Mutating a minibinder against a muconolactone isomerase domain

The target is a muconolactone isomerase domain-containing protein from Actinomycetota: MKFLVVWKMEISRLSAEMMKTVLRMPDYARPLEESGKVIGRYHIVGYHGGAWIFDVGSNDELEMLLAQAPVYNFSHFDVYPLADMSSLPVMPPPDADAAAEG

The starting binder has 90 residues: GAIARRFRRQVRRLTGDDRRRAERLFAQIRPALDELEALARAEGFDFADVFAEDDAAEIDKLEAISQLIPDPEASERAHQLVRILRRALQ

A model of the two together, with the target as the first chain:
Amino acid sequence: MKFLVVWKMEISRLSAEMMKTVLRMPDYARPLEESGKVIGRYHIVGYHGGAWIFDVGSNDELEMLLAQAPVYNFSHFDVYPLADMSSLPVMPPPDADAAAEG
Amino acid sequence: GAIARRFRRQVRRLTGDDRRRAERLFAQIRPALDELEALARAEGFDFADVFAEDDAAEIDKLEAISQLIPDPEASERAHQLVRILRRALQ
């Protein structure tokens, strides 16, 4: 299951704890990338944060991994479950409420 | 300071167009790196204690430091520089 996770730090005032915490993020990310649980990491232009693509077994696994992130207590997380766009044929709508939109 | 020295060390390993681009980016971010180091010292934190001798690990730390730069334009320039440095290791 793939998830886009947008995380942004609230850095209105930098502290030594926040700086130490962010510097642990590479050690958190590396095993996740090596295991295929993180398949992409991007910096978000104009923010202190990133967009990470997770590929994990469940919502519960994702929640556990985010709670383990060093920046968890300093960040806001937005989670977007992803589905494959190109692998299924278009099904006819069963009624008018499912009418296609352009 | 320590941050600027470590960025410059990695830039000096580059050649050709990558080095020229990286040198321009480094010059653009240098004041923001000095300000971040000053903020860290005011908080009792020393970036000199966080760097390792391994180039891949050092570049990972420079990426994390780029997230801490308060000025968003300088932070973006630092991330661009880190991408050049990382590509050159591969």

The site has two parts. A helical stretch of the target offers the nonpolar side chains of Met19, Val22, Leu23 and Pro26. Beside it, target Arg41 and the loop from His43 to Gly49 offer charge and hydrogen-bonding groups. All structures and binding outcomes here are computed, and none is measured. Each design mutates the best binder so far and is compared with it.

Q: Binder Ala40 touches target Met19, binder Glu43 touches target Ser15, Ala16 and Met19, and binder Glu63 forms a salt bridge with target Arg41. What do p.Ala40Phe, p.Glu43Ile and p.Glu63Gln do together?

A: They are predicted to weaken binding greatly and are dropped. The binder can no longer be placed reliably. Crowding near target Met19 or loss of the charge pair could be responsible.

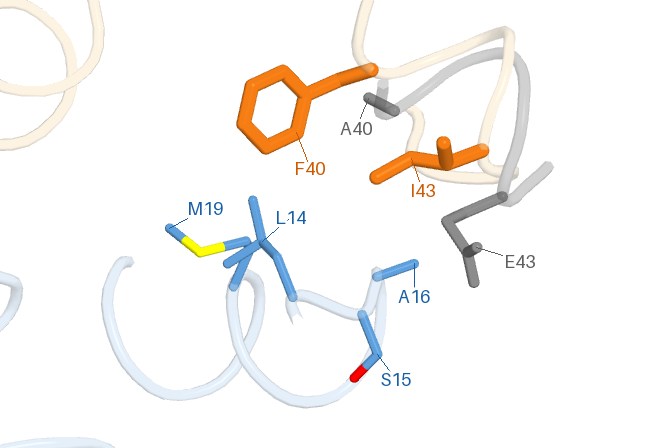
Binder p.Glu43Ile and p.Ala40Phe, with old side chains gray, new ones orange, and target Leu14, Ser15, Ala16 and Met19 blue. The close-ups each come from a single predicted structure, whose polar contacts are dashed; a bond that most other predictions lack is treated as absent in the text.

Q: Binder Ala56 has no steady target contact, Gln67 hydrogen-bonds to the backbone of target Gly49, and binder His79 to target His43. What follows from p.Ala56Arg, p.Gln67Asn and p.His79Phe?

A: The predicted effect is positive, and all three carry forward. Asn67 keeps the bond, touches target Met9 and His48, and adds a backbone hydrogen bond to the latter. Phe79 rests against target His43, while binder Arg56 stays clear. The shorter amide may fit the loop better, though no mutation is isolated.

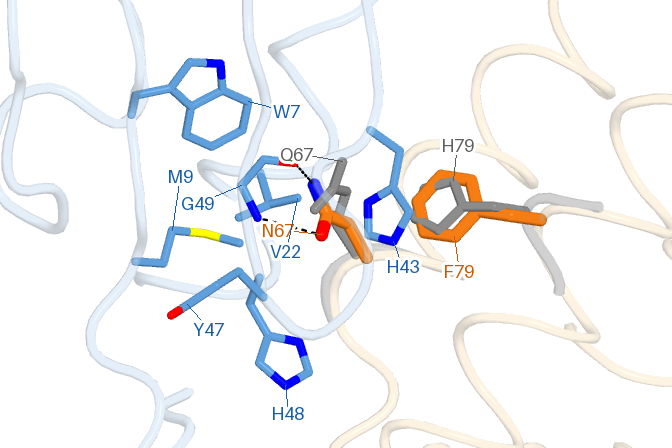
Binder p.Gln67Asn and p.His79Phe with target Met9, His43, His48 and Gly49.

Q: Binder Asn67 now engages target Met9, His48 and Gly49. How does p.Asn67Val fare?

A: It is predicted to diminish binding, so Asn67 stays. Valine retains only the target His48 contacts, probably because its branched, nonpolar side chain has no amide to offer target Gly49.

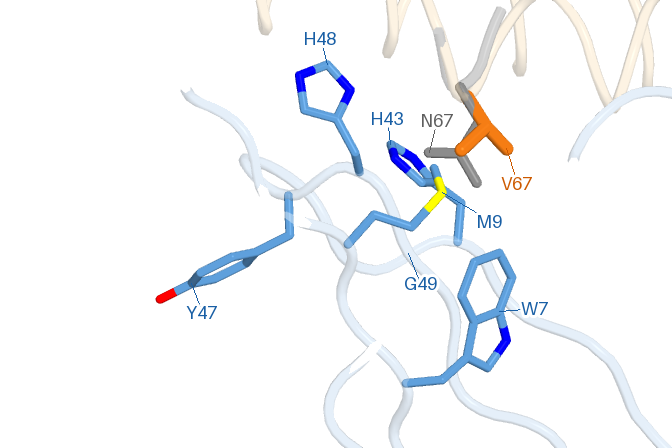
Binder p.Asn67Val with target Met9, His48 and Gly49.

Q: Besides those Asn67 contacts, binder Glu76 grazes target His43 and Val45, and binder Phe79 leans on that histidine. What about p.Asn67Thr, p.Glu76Lys and p.Phe79Met?

A: The predicted effect is strongly negative, and none is kept. Thr67 meets target His43 and keeps its backbone bond to His48, but loses Met9 and Gly49. Binder Lys76 and Met79 make no lasting contact, suggesting a looser hold along the loop.

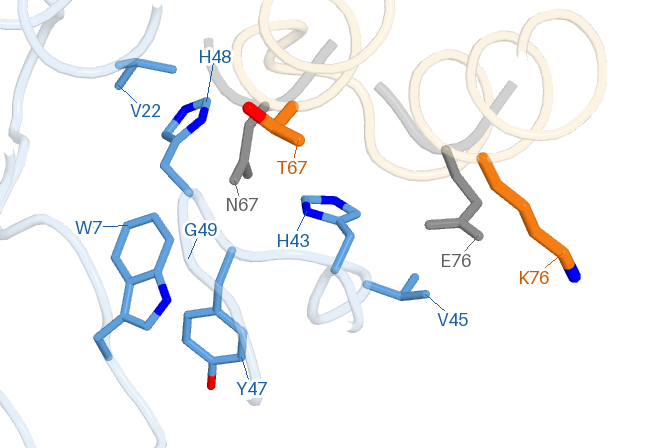
Binder p.Asn67Thr and p.Glu76Lys with target His43, Val45, His48 and Gly49.

Q: Binder Arg77, in helix 4, has no steady partner on the target. What does p.Arg77Leu do?

A: Predicted binding is essentially unchanged, and Arg77 stays. Leucine finds no partner either, so the position probably lies outside the interface.

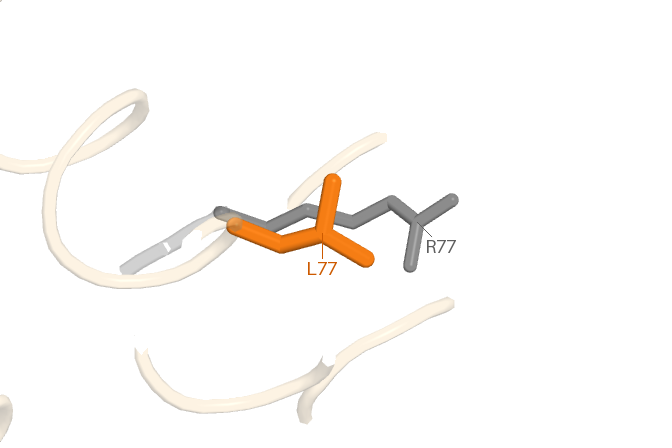
Binder p.Arg77Leu, with no target residue near enough to draw.

Q: Binder Glu76 only brushes target His43 and Val45. What happens with p.Glu76Asp?

A: It is predicted to boost binding and becomes the best design so far. Asp76 lies against target Val45 and hydrogen-bonds to His43 and the Gly46 backbone, although binder Asn67 loses its backbone bond to target His48. One less methylene seems to position the carboxylate better.

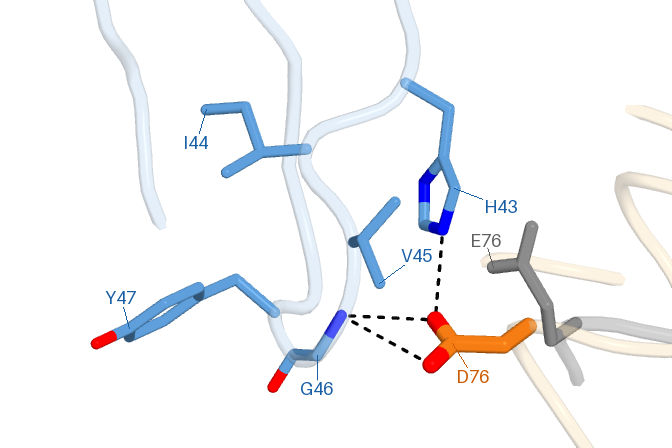
Binder p.Glu76Asp with target His43, Val45 and Gly46.

Q: Next door, binder Ser75 lightly touches target His48. How does p.Ser75Asp compare?

A: It is predicted to weaken binding sharply and is discarded. Asp75 gains a hydrogen bond to target His43, but the salt bridge to target Arg41 disappears. Binder Glu43 and Asn67 also lose target Met19 and Met9, respectively. Accommodating the new acid may shift the binder.

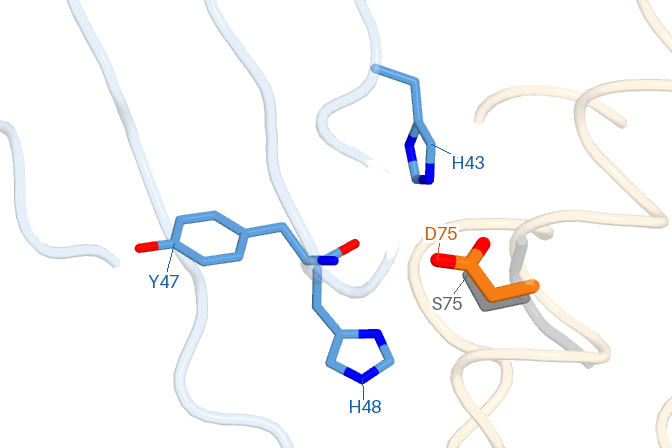
Binder p.Ser75Asp with target His43, Tyr47 and His48.

Q: Binder Ala64 sits against target Val22, Leu23 and Pro26, binder Glu43 against target Ser15, Ala16 and Met19, and binder Asn67 against target Met9, His48 and Gly49. What comes of p.Glu43Asp, p.Ala64Ile and p.Asn67Thr?

A: Together they are predicted to diminish binding greatly, and all are dropped. Asp43 has only a bond to the target Ala16 backbone. Ile64 adds target Met25, and Thr67 gains target Trp7 but loses Gly49. The missing amide or the bulk at 64 may outweigh the gains.

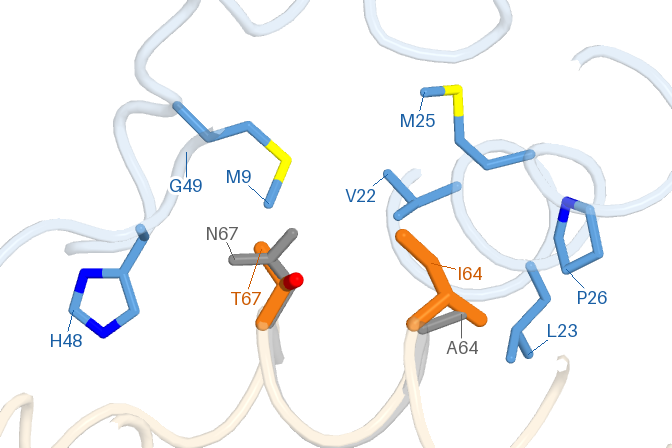
Binder p.Asn67Thr and p.Ala64Ile with target Met9, Val22, Leu23, Met25, Pro26 and His48.

Q: With binder Glu43 beside target Ser15, Ala16 and Met19, what does the charge reversal p.Glu43Lys do?

A: The predicted effect is about neutral, so Glu43 remains. Lysine touches target Leu14, Ser15 and Met19 and hydrogen-bonds to the Leu14 backbone. These partners are uncharged, which may explain why either charge serves.

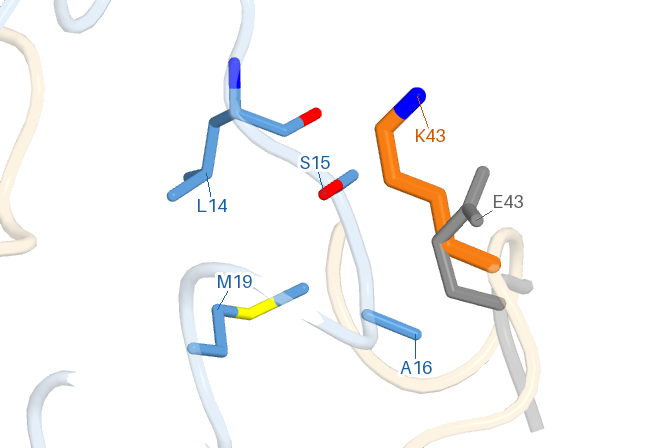
Binder p.Glu43Lys with target Leu14, Ser15, Ala16 and Met19.

Q: Binder Phe45, Phe47 and Ile65 surround target Leu23. Both rings also reach target Met19, and Phe45 reaches target Lys20. How do p.Phe45Trp, p.Phe47Leu and p.Ile65Trp fare?

A: Their predicted effect is negative, and they are set aside. The tryptophans keep the old partners, but Leu47 loses steady contact and binder Val50 leaves target Leu23. The nonpolar patch is probably less well covered.

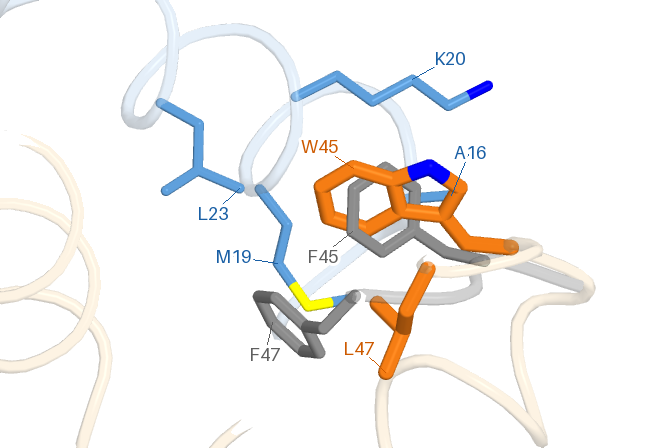
Binder p.Phe45Trp and p.Phe47Leu with target Met19, Lys20 and Leu23.

Q: Binder Ile69 hydrogen-bonds through its backbone to target His48. What is the effect of p.Ile69Ala?

A: It is predicted to weaken binding severely, so Ile69 stays. The bond survives and binder Pro72 gains contact with target His48. However, binder Pro70 loses its backbone bond to that histidine, and Asn67 no longer nestles against target His48 and Gly49. The isoleucine side chain may brace the binder's loop from within.

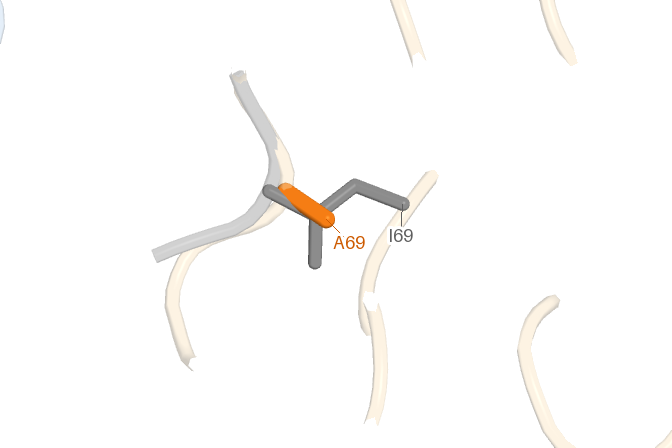
Binder p.Ile69Ala, with no target residue close enough to draw.

Q: The methyl group of binder Ala64 lies by target Val22, Leu23 and Pro26. What about p.Ala64Gly?

A: Binding is predicted to diminish, and Ala64 is retained. Glycine only skims target Val22 and Leu23, and binder Ile65 loses the latter. Binder Leu68 reaches that leucine instead, and Lys61 gains a salt bridge to target Asp27. These apparently cannot offset the lost methyl and a possibly floppier helix.

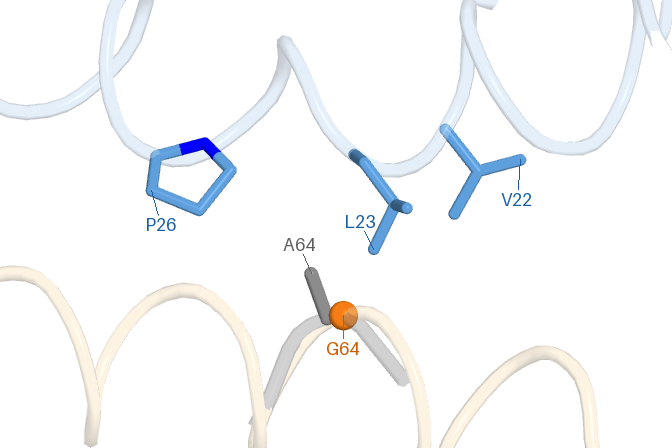
Binder p.Ala64Gly with target Val22, Leu23 and Pro26.

Q: Binder Pro72 touches target Gly46, binder Phe79 touches target His43, and binder Asp76 hydrogen-bonds to both partners. What follows from p.Pro72Tyr, p.Asp76Trp and p.Phe79Asn?

A: A large negative effect is predicted, and none carries forward. Tyr72 adds target Val45, but Trp76 and Asn79 make only glancing contacts. The target Asp27 salt bridge appears, while binder Asn67 trades much of its hold for a backbone bond to target His48. Losing the aspartate's bonds plausibly contributes.

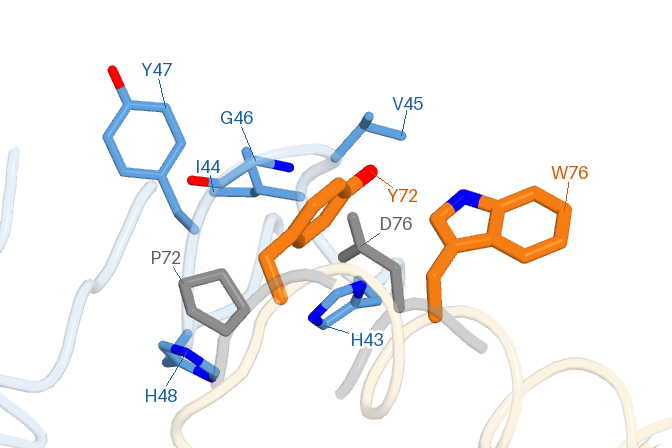
Binder p.Pro72Tyr and p.Asp76Trp with target His43, Val45 and Gly46.

Q: Binder Ile69 still bonds through its backbone to target His48. How does p.Ile69Pro do?

A: It is predicted to diminish binding greatly and is dropped. No dependable arrangement of the complex emerges, so contacts cannot explain this. Proline lacks a backbone NH and restricts the chain, which could distort the loop.

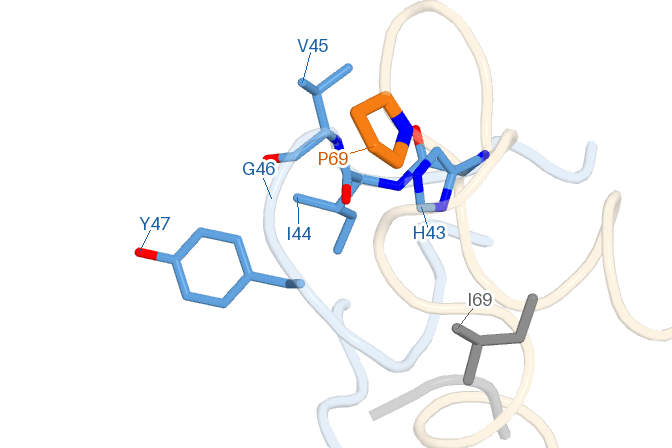
Binder p.Ile69Pro, laid onto the earlier design's pose, with target His43 through Tyr47.

Q: Binder Pro70 bonds through its backbone to target His48, binder Ser75 grazes it, and binder Phe79 meets target His43. What do p.Pro70Trp, p.Ser75His and p.Phe79Gln bring?

A: They are predicted to weaken binding substantially and are discarded. Trp70 exchanges the bond for contact with target Ile11 and Ser12. Binder His75 and Gln79 touch target His48 and His43, respectively. Among other shifts, a salt bridge forms at target Asp27, the one at Arg41 breaks, and binder Phe45 leaves target Met19. Added bulk may displace the binder.

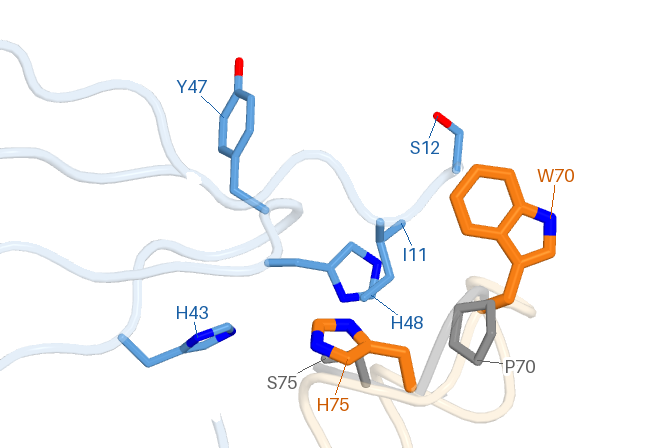
Binder p.Pro70Trp and p.Ser75His with target Ile11, Ser12, His43 and His48.

Q: Binder Phe45 covers target Met19, Lys20 and Leu23. What does p.Phe45Trp do alone?

A: Predicted binding hardly changes, so Phe45 stays. Tryptophan covers the same residues, though binder Glu43 loses target Met19. Either ring seems to fit, suggesting that the earlier loss with this mutation involves p.Phe47Leu or p.Ile65Trp.

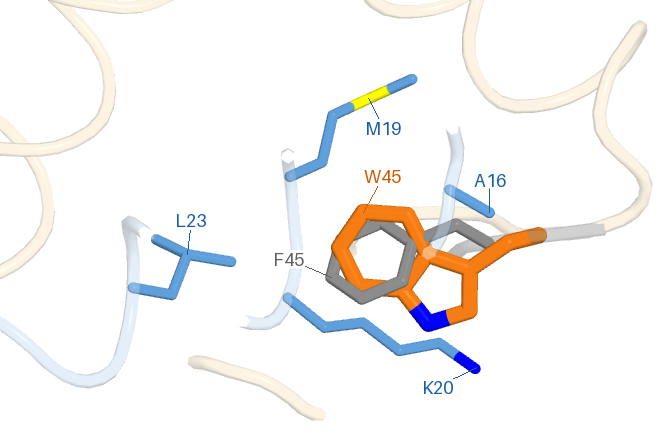
Binder p.Phe45Trp with target Ala16, Met19, Lys20 and Leu23.

The best design overall carries p.Ala56Arg, p.Gln67Asn, p.Glu76Asp and p.His79Phe. It is predicted to bind far better than the start, with a confidently modelled interface.

Final sequence: GAIARRFRRQVRRLTGDDRRRAERLFAQIRPALDELEALARAEGFDFADVFAEDDRAEIDKLEAISNLIPDPEASDRAFQLVRILRRALQ

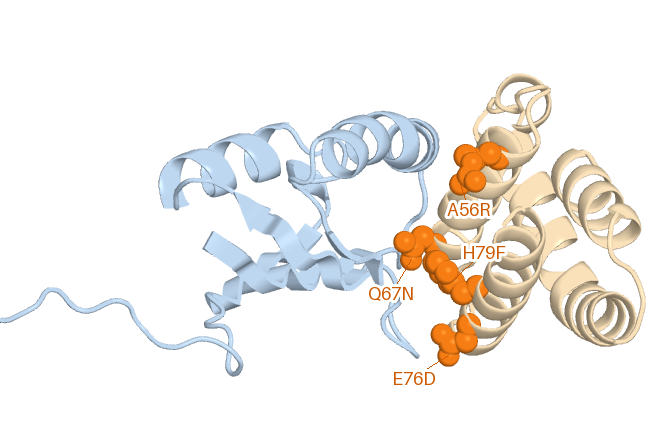
The final complex, with the target pale blue, the binder pale orange and the mutated side chains as orange spheres.

At the target's loop, the predictions favor short polar side chains: binder Asn67 for target Gly49, and binder Asp76 for target His43 and Gly46. They also favor keeping binder Ile69 and Pro70, whose backbones hold target His48, and binder Glu63 opposite target Arg41. Binder Phe79 fits against target His43, though its separate contribution is unknown.

Over the target's helix, the predictions favor nonpolar cover from binder Phe47, Ile65 and Leu68, with an aromatic ring at 45 and alanine at 64. Binder positions 43 and 77 tolerate the single changes tried. The predictions argue against valine or threonine at 67, alanine or proline at 69, glycine at 64 and aspartate at 75, and against gaining a local contact at the expense of the wider interface.